The target was an anti-sigma factor antagonist from Halomonadaceae.

Target sequence: MFSIEKHDDGEGTVTLNLSGQFDFNAYSEFKPKQTEALDTPGAKFIVLDLSRLDYLDSAALGTLLLLREKAQDRGIEIVIRGATGVVQEILEIAHFQRMFRFID

Starting minibinder sequence: NPSLALIPFYRAKLLEKTDRYLIIELEGQTVRVDRSAPDAEVMPFIFEGNRAMAFYNPDSKSNKLTITVEEPQ

A model of the two together, with the target as the first chain:
């Protein structure tokens, strides 16, 4: 099961908290939260908090790349926080550290 | 174990877009990618026998899109 929550943290930062299994079936829940975050007035950063995420697959990786492209069009930087375990391994194999800023 | 799989990202050229499909050039081949809805941005398809996904940004300034292909290990 996948879930996503959006929090407007103020000062140009919006956080998306991802939980569970991020795969193609999760895109229907991901897309509306993505749109809300991208359309937040004054947004400069979108933080993807992956600390509760158990897994992601190739569809999820491509979804994050699409988000990055859309964010760049709006002058918004995507930042990844909290990836551990197999999620961190998948992101490293996909070379996401070259494309996204990772924070603790 | 996904840590052993490399999931290559390809850039494809968008040749045509309709409400029902995209026509793309991928690795020298012309491929039709069906859309589930006129606003679909994420579309599964088969490329050379492997599961693939197309990620289309309608607001992009380029005619390129990202493709993932799940190749056998």
């Amino acid at each position: 099961m996948f879930s996503i929550e959006k929090h407007d943290d103020g000062e140009g930062t919006v956080t998306l908290n991802l939980s569970g299994q991020f795969d193609f079936n999760a895109y229907s829940e991901f897309k509306p939260k993505q749109t809300e975050a991208l359309d937040t007035p004054g947004a400069k950063f979108i933080v993807l908090d992956l600390s509760r995420l158990d897994y992601l697959d190739s569809a999820a990786l491509g979804t994050l790349l699409l988000l990055r492209e859309k964010a760049q069009d709006r002058g918004i930087e995507i930042v990844i926080r909290g990836a551990t375990g197999v999620v961190q391994e998948i992101l490293e194999i996909a070379h996401f550290q070259r494309m996204f800023r990772f924070i603790d | 174990n996904p840590s052993l799989a490399l999931i290559p990202f390809y850039r494809a050229k968008l040749l045509e877009k309709t409400d029902r499909y995209l026509i793309i050039e991928l690795e020298g081949q012309t491929v039709r990618v069906d859309r589930s809805a006129p606003d679909a941005e994420v579309m599964p398809f088969i490329f050379e026998g492997n599961r693939a996904m197309a990620f289309y940004n309608p607001d992009s300034k380029s005619n390129k899109l990202t493709i993932t292909v799940e190749e056998p290990q």

Every structure and outcome here reflects a computed prediction of the interface, not a laboratory measurement.

## Candidate 1: F55E

Binder residue F55, on the fifth strand, lay against the target's helical residues A59, G62 and T63. F55E was strongly disfavored by the calculation, and the binder could no longer be placed reliably. Those small target residues probably form a shallow surface that suits a flat aromatic ring and offers nothing to balance a buried charge.

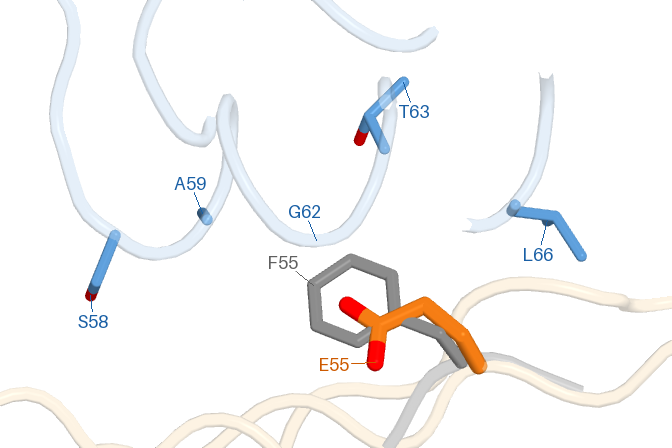
F55E, with the old side chain in gray, the new one in orange, and target residues S58, A59, G62, T63 and L66 in blue. Dashes in these pictures mark polar contacts in a single prediction; only those that persist from model to model count as bonds in the text.

## Candidate 2: Y56M

Y56M changed a binder loop residue that only grazed the target's L66. The modelled interaction got much weaker, and no dependable pose emerged. So slight a contact does not explain the loss, though tyrosine may have supported the loop's shape.

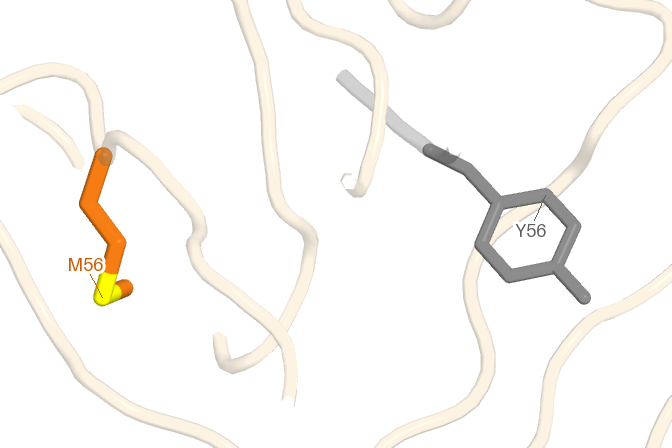
Y56M laid onto the parent's pose, with no target residue close enough to draw.

## Candidate 3: E41Y

E41Y replaced a binder loop glutamate that formed a salt bridge with the target's K70. The mutation was predicted to be deleterious, and the binder's position became uncertain. Tyrosine can donate or accept a hydrogen bond but lacks a negative charge, so the lost pairing with lysine was the likely cost.

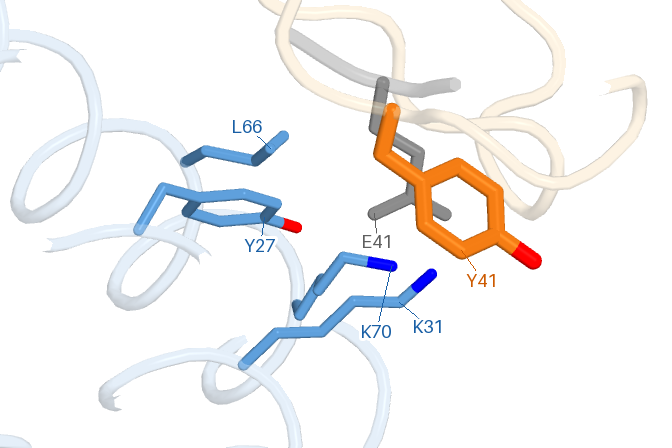
E41Y beside target residues Y27, K31, L66 and K70.

## Candidate 4: L6H, I7E, F55R, E70V

Of these four strand positions, I7 touched the target's L61 and F55 covered its A59, G62 and T63, while L6 and E70 had no consistent partner. The candidate was far inferior by the score and had no reliable pose. Putting charges at two hydrophobic contacts was a plausible cause, although the individual effects could not be separated.

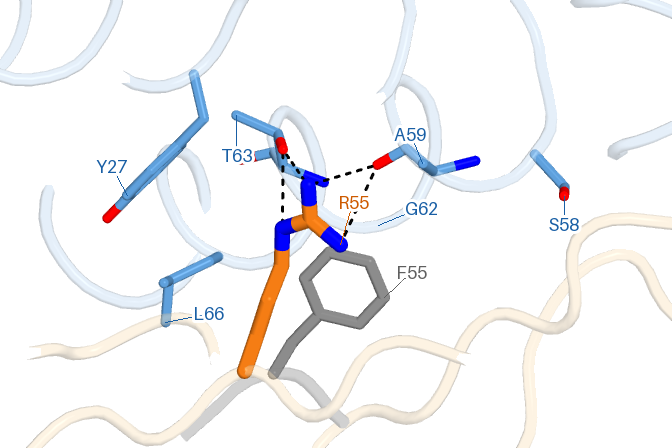
F55R among target residues Y27, S58, A59, G62, T63 and L66.

## Candidate 5: L4M, Y56T, N57R, P58A

All four mutations fell in binder loops. N57 rested against the target's L66 and E69, while L4, Y56 and P58 brushed its I93, L66 and K70, respectively. The calculation strongly disfavored the set and left the new contacts unresolved. Changing three consecutive residues, including a rigid proline, may have reshaped a loop that met the target.

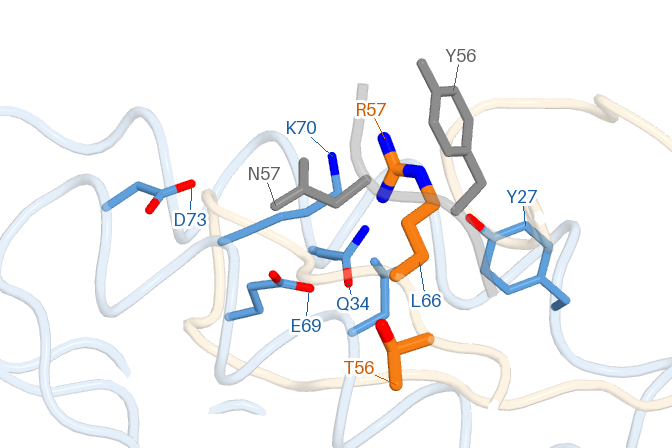
N57R and Y56T laid onto the parent's pose, with target residues including L66, E69, K70 and D73.

## Candidate 6: P2K

P2K altered a loop near the binder's amino terminus, where proline made no lasting target contact. It was predicted to be neutral and was not kept. Lysine found no steady partner either, presumably staying in solvent, where a charge is easily accommodated.

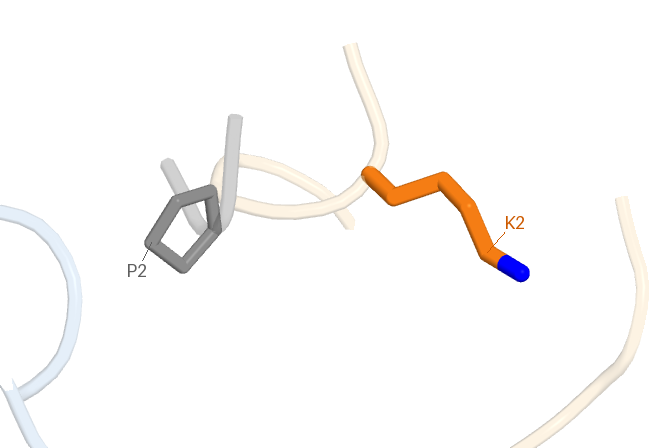
P2K, with the parent laid onto the new pose and no target residue near enough to draw.

## Candidate 7: E41D, V42I, F55L, E70I

In the binder, E41 paired with target K70, V42 on the fourth strand touched target Y27, and F55 covered the patch around target G62. E70 had no steady contact. With these four mutations, the modelled interaction became much weaker, leaving no trustworthy pose. Conservative swaps still change geometry: aspartate has less reach than glutamate, and leucine lacks phenylalanine's flat face. Either could have contributed.

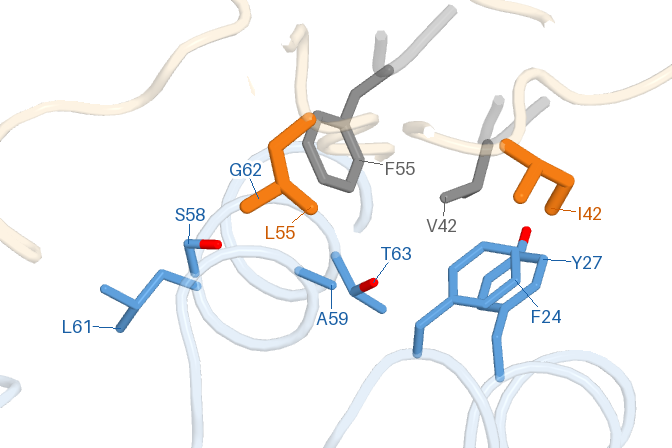
F55L and V42I laid onto the parent's pose, near target residues including F24, Y27, G62 and T63.

## Candidate 8: L6F, V42F, N57T, E70K

Two of these binder positions had steady contacts, V42 with the target's Y27 and N57 with its L66 and E69, whereas L6 and E70 had none. The combination was predicted to be highly deleterious, and the arrangement of the complex was unclear. A ring at position 42 may have been too bulky, but the other three mutations could also have mattered.

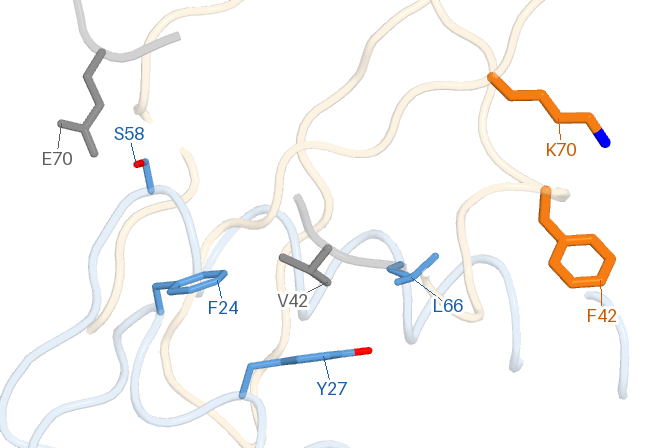
V42F and E70K laid onto the parent's pose, with target residues F24, Y27, S58 and L66.

## Candidate 9: P8S

P8S replaced a proline in the binder's first strand that had no regular contact with the target. It was favored by the calculation, and this candidate became the parent sequence. Serine made no steady contact either, suggesting an indirect effect. Proline lacks the backbone hydrogen used in strand pairing, so replacing it may have steadied the strand carrying the binder's I7 and F9.

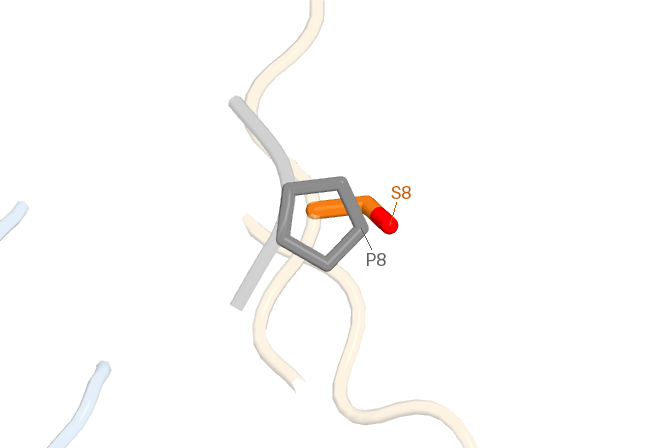
P8S, with no target residue close enough to appear.

## Candidate 10: L4I, F9E, E41L, F55Y

In the new parent sequence, L4 touched target I90, and F9 nestled against target L61, L65 and A94. E41 made a hydrogen bond to target Y27 and a salt bridge to target K70, while F55 kept its usual patch. Mutating all four gave a far inferior score and no credible pose. Likely liabilities included a charge among hydrophobic residues at position 9 and the loss of polar bonding at position 41.

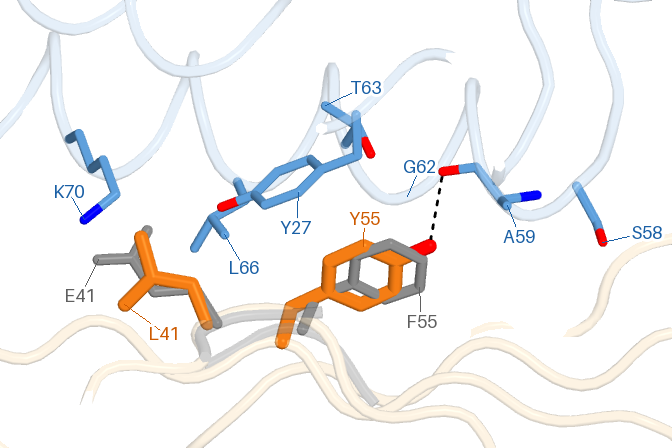
F55Y and E41L with target residues including Y27, A59, G62, T63 and K70.

## Candidate 11: V42L

V42L lengthened a binder strand residue that sat against the target's F24 and Y27. The modelled interaction got much stronger, and the mutation joined P8S in the parent sequence. Leucine met the same two aromatic residues, while binder N57 gained a contact with target K70. The extra reach probably filled the space beside the rings more snugly and may have adjusted how the binder was seated.

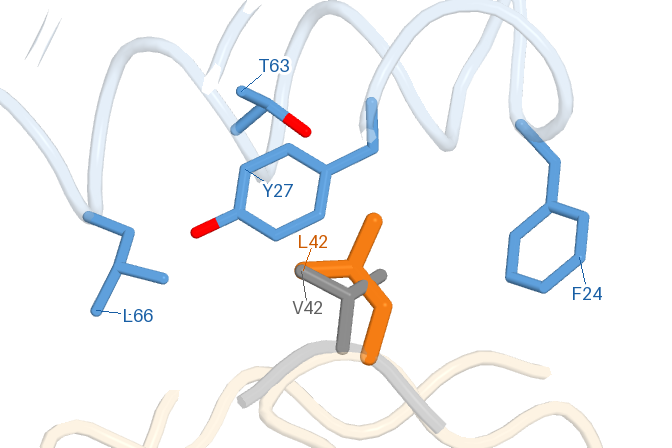
V42L beside target residues F24, Y27, T63 and L66.

## Candidate 12: F9Q, F55L, Y56L, N57F

Before these mutations, binder F9 contacted target L61, L65 and A94, and F55 covered target A59, G62 and T63. Binder Y56 skimmed target L66, and N57 met target L66, E69 and K70. The calculation heavily disfavored the candidate and could not place it with confidence. Losing three aromatic rings may have undone the fit, as might putting a new one beside charged target residues.

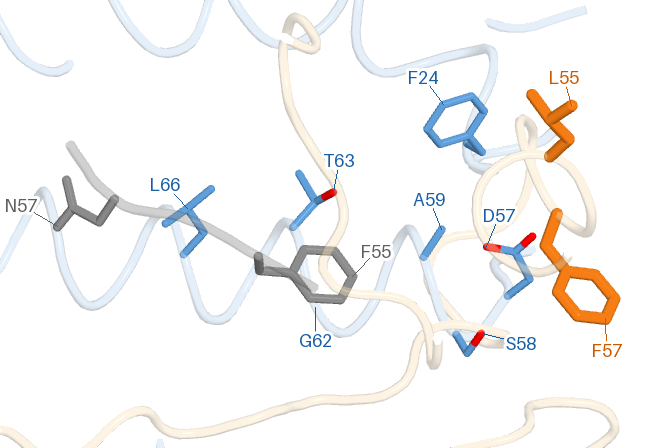
N57F and F55L laid onto the parent's pose, with target residues including A59, G62, T63 and L66.

## Candidate 13: I7V, E27Q, L65I, T66I

Binder I7 now touched target S58, and T66, on the sixth strand, only just reached target L65. The binder's own E27 and L65 had no persistent contacts. This candidate was superior by the score, so all four mutations entered the parent sequence.

V7 retained the contact with target S58, I66 settled against target L65, and binder F55 gained target L66. Isoleucine keeps threonine's strand-friendly branching while offering leucine a more hydrophobic partner. That made T66I a plausible contributor, though it was never tested alone.

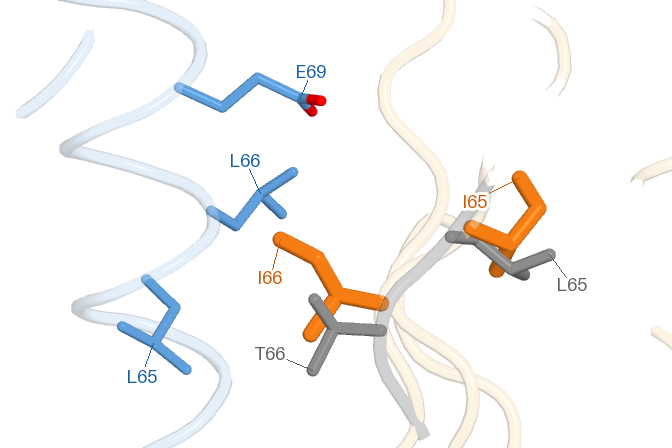
The binder's T66I and L65I with target residues L65, L66 and E69.

## Candidate 14: L42Y

L42Y put an aromatic ring where the binder's leucine met the target's F24 and Y27. It was predicted to be strongly deleterious, and no reliable complex emerged. Since leucine had outperformed valine, this suggested a limit on size or shape, which would also fit the earlier result for the set containing V42F.

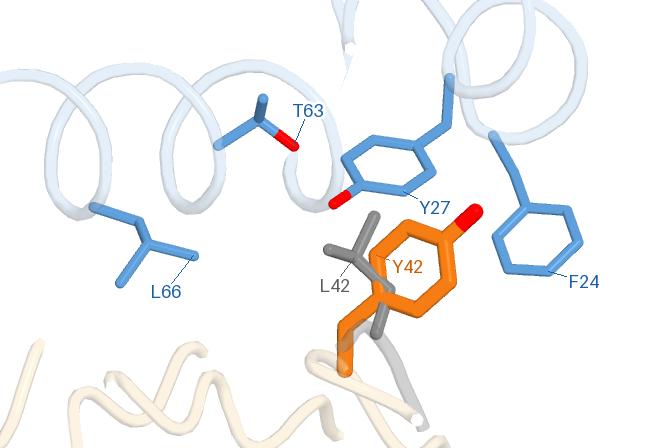
L42Y with target residues F24, Y27, T63 and L66.

## Candidate 15: S3R

S3R changed a binder loop residue with no stable target contact. The modelled interaction was essentially unchanged, and the parent sequence was retained. Arginine also lacked a steady partner, so, as with P2K, the added charge probably remained exposed to water.

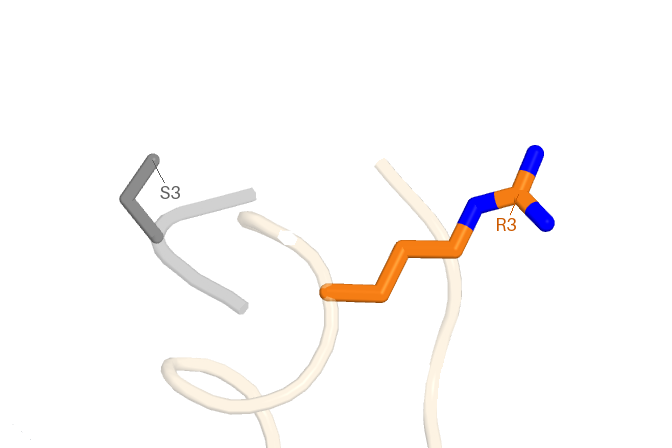
S3R, with the parent laid onto the new pose and no target residue within drawing range.

## Candidate 16: F55D

F55D replaced the binder ring that now spanned target A59, G62, T63 and L66. The result was far inferior by the score, with no well-defined pose. Like glutamate before it, aspartate removed a broad nonpolar surface and introduced a charge that was probably costly to bury.

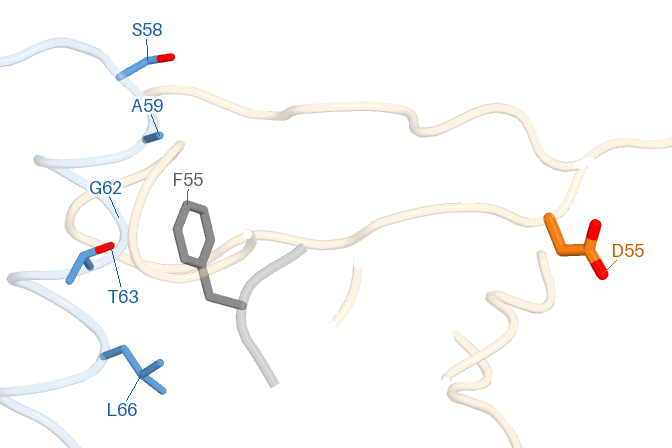
F55D laid onto the parent's pose, with target residues S58, A59, G62, T63 and L66.

## Candidate 17: E41D, F55E, Y56W, S60R

Binder E41 formed salt bridges with target K31 and K70 and a hydrogen bond to target Y27. F55 covered its helical patch, while Y56 and S60 lightly touched target L66 and E69, respectively. Together, the four mutations were strongly disfavored by the calculation, and their contacts could not be established. F55E had been very damaging alone in the starting design and may have been enough here.

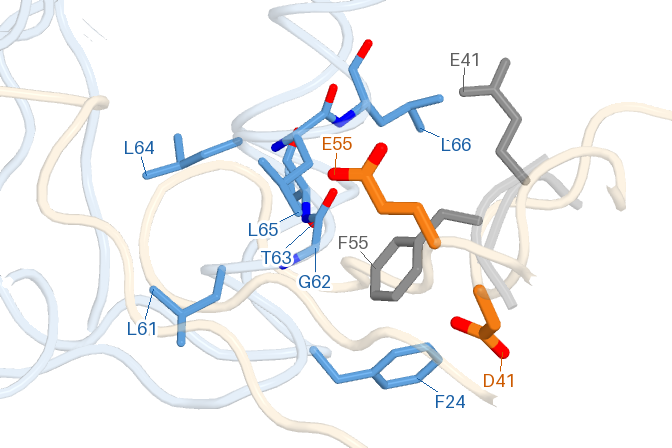
F55E and E41D laid onto the parent's pose, with target residues including F24, G62, T63 and L66.

## The final design

The best design was candidate 13, which carried I7V, P8S, E27Q, V42L, L65I and T66I. It was far superior to the start by the score, and its interface was predicted with confidence.

Final sequence: NPSLALVSFYRAKLLEKTDRYLIIELQGQTVRVDRSAPDAELMPFIFEGNRAMAFYNPDSKSNKIIITVEEPQ

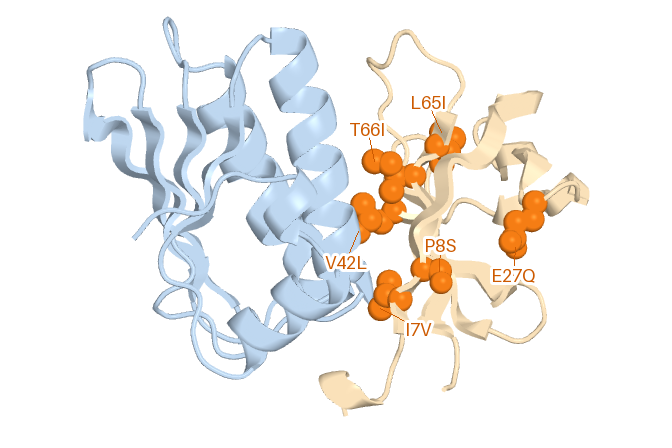
The final complex, with the target in pale blue, the binder in pale orange, and side chains that differ from the start as orange spheres.

## What this target wants from a binder

The predictions favored hydrophobic side chains on the binder's strands, laid against the target's helices. Phenylalanine at 55 covered the patch around target G62, and phenylalanine at 9 met target L61, L65, A94 and F96. Leucine was the best residue tried at 42, facing target F24 and Y27, with binder P44 and M53 also touching F24. Isoleucine at 66 added contact with target L65, although its separate value was untested.

Polar residues completed the modelled interface. Glutamate at binder position 41 reached target Y27, K31 and K70, while binder N57 and E70 formed hydrogen bonds with target E69 and S58, respectively. Positions with little direct contact mattered too: the calculation preferred serine to proline at 8, and tyrosine to methionine at 56.

The clearest things to avoid were an acidic residue at 55 and tyrosine at 41 or 42, while a positive charge at 2 or 3 brought no predicted gain. Overall, the predictions favored keeping the aromatic contacts and salt bridges while making modest adjustments to the hydrophobic fit around them.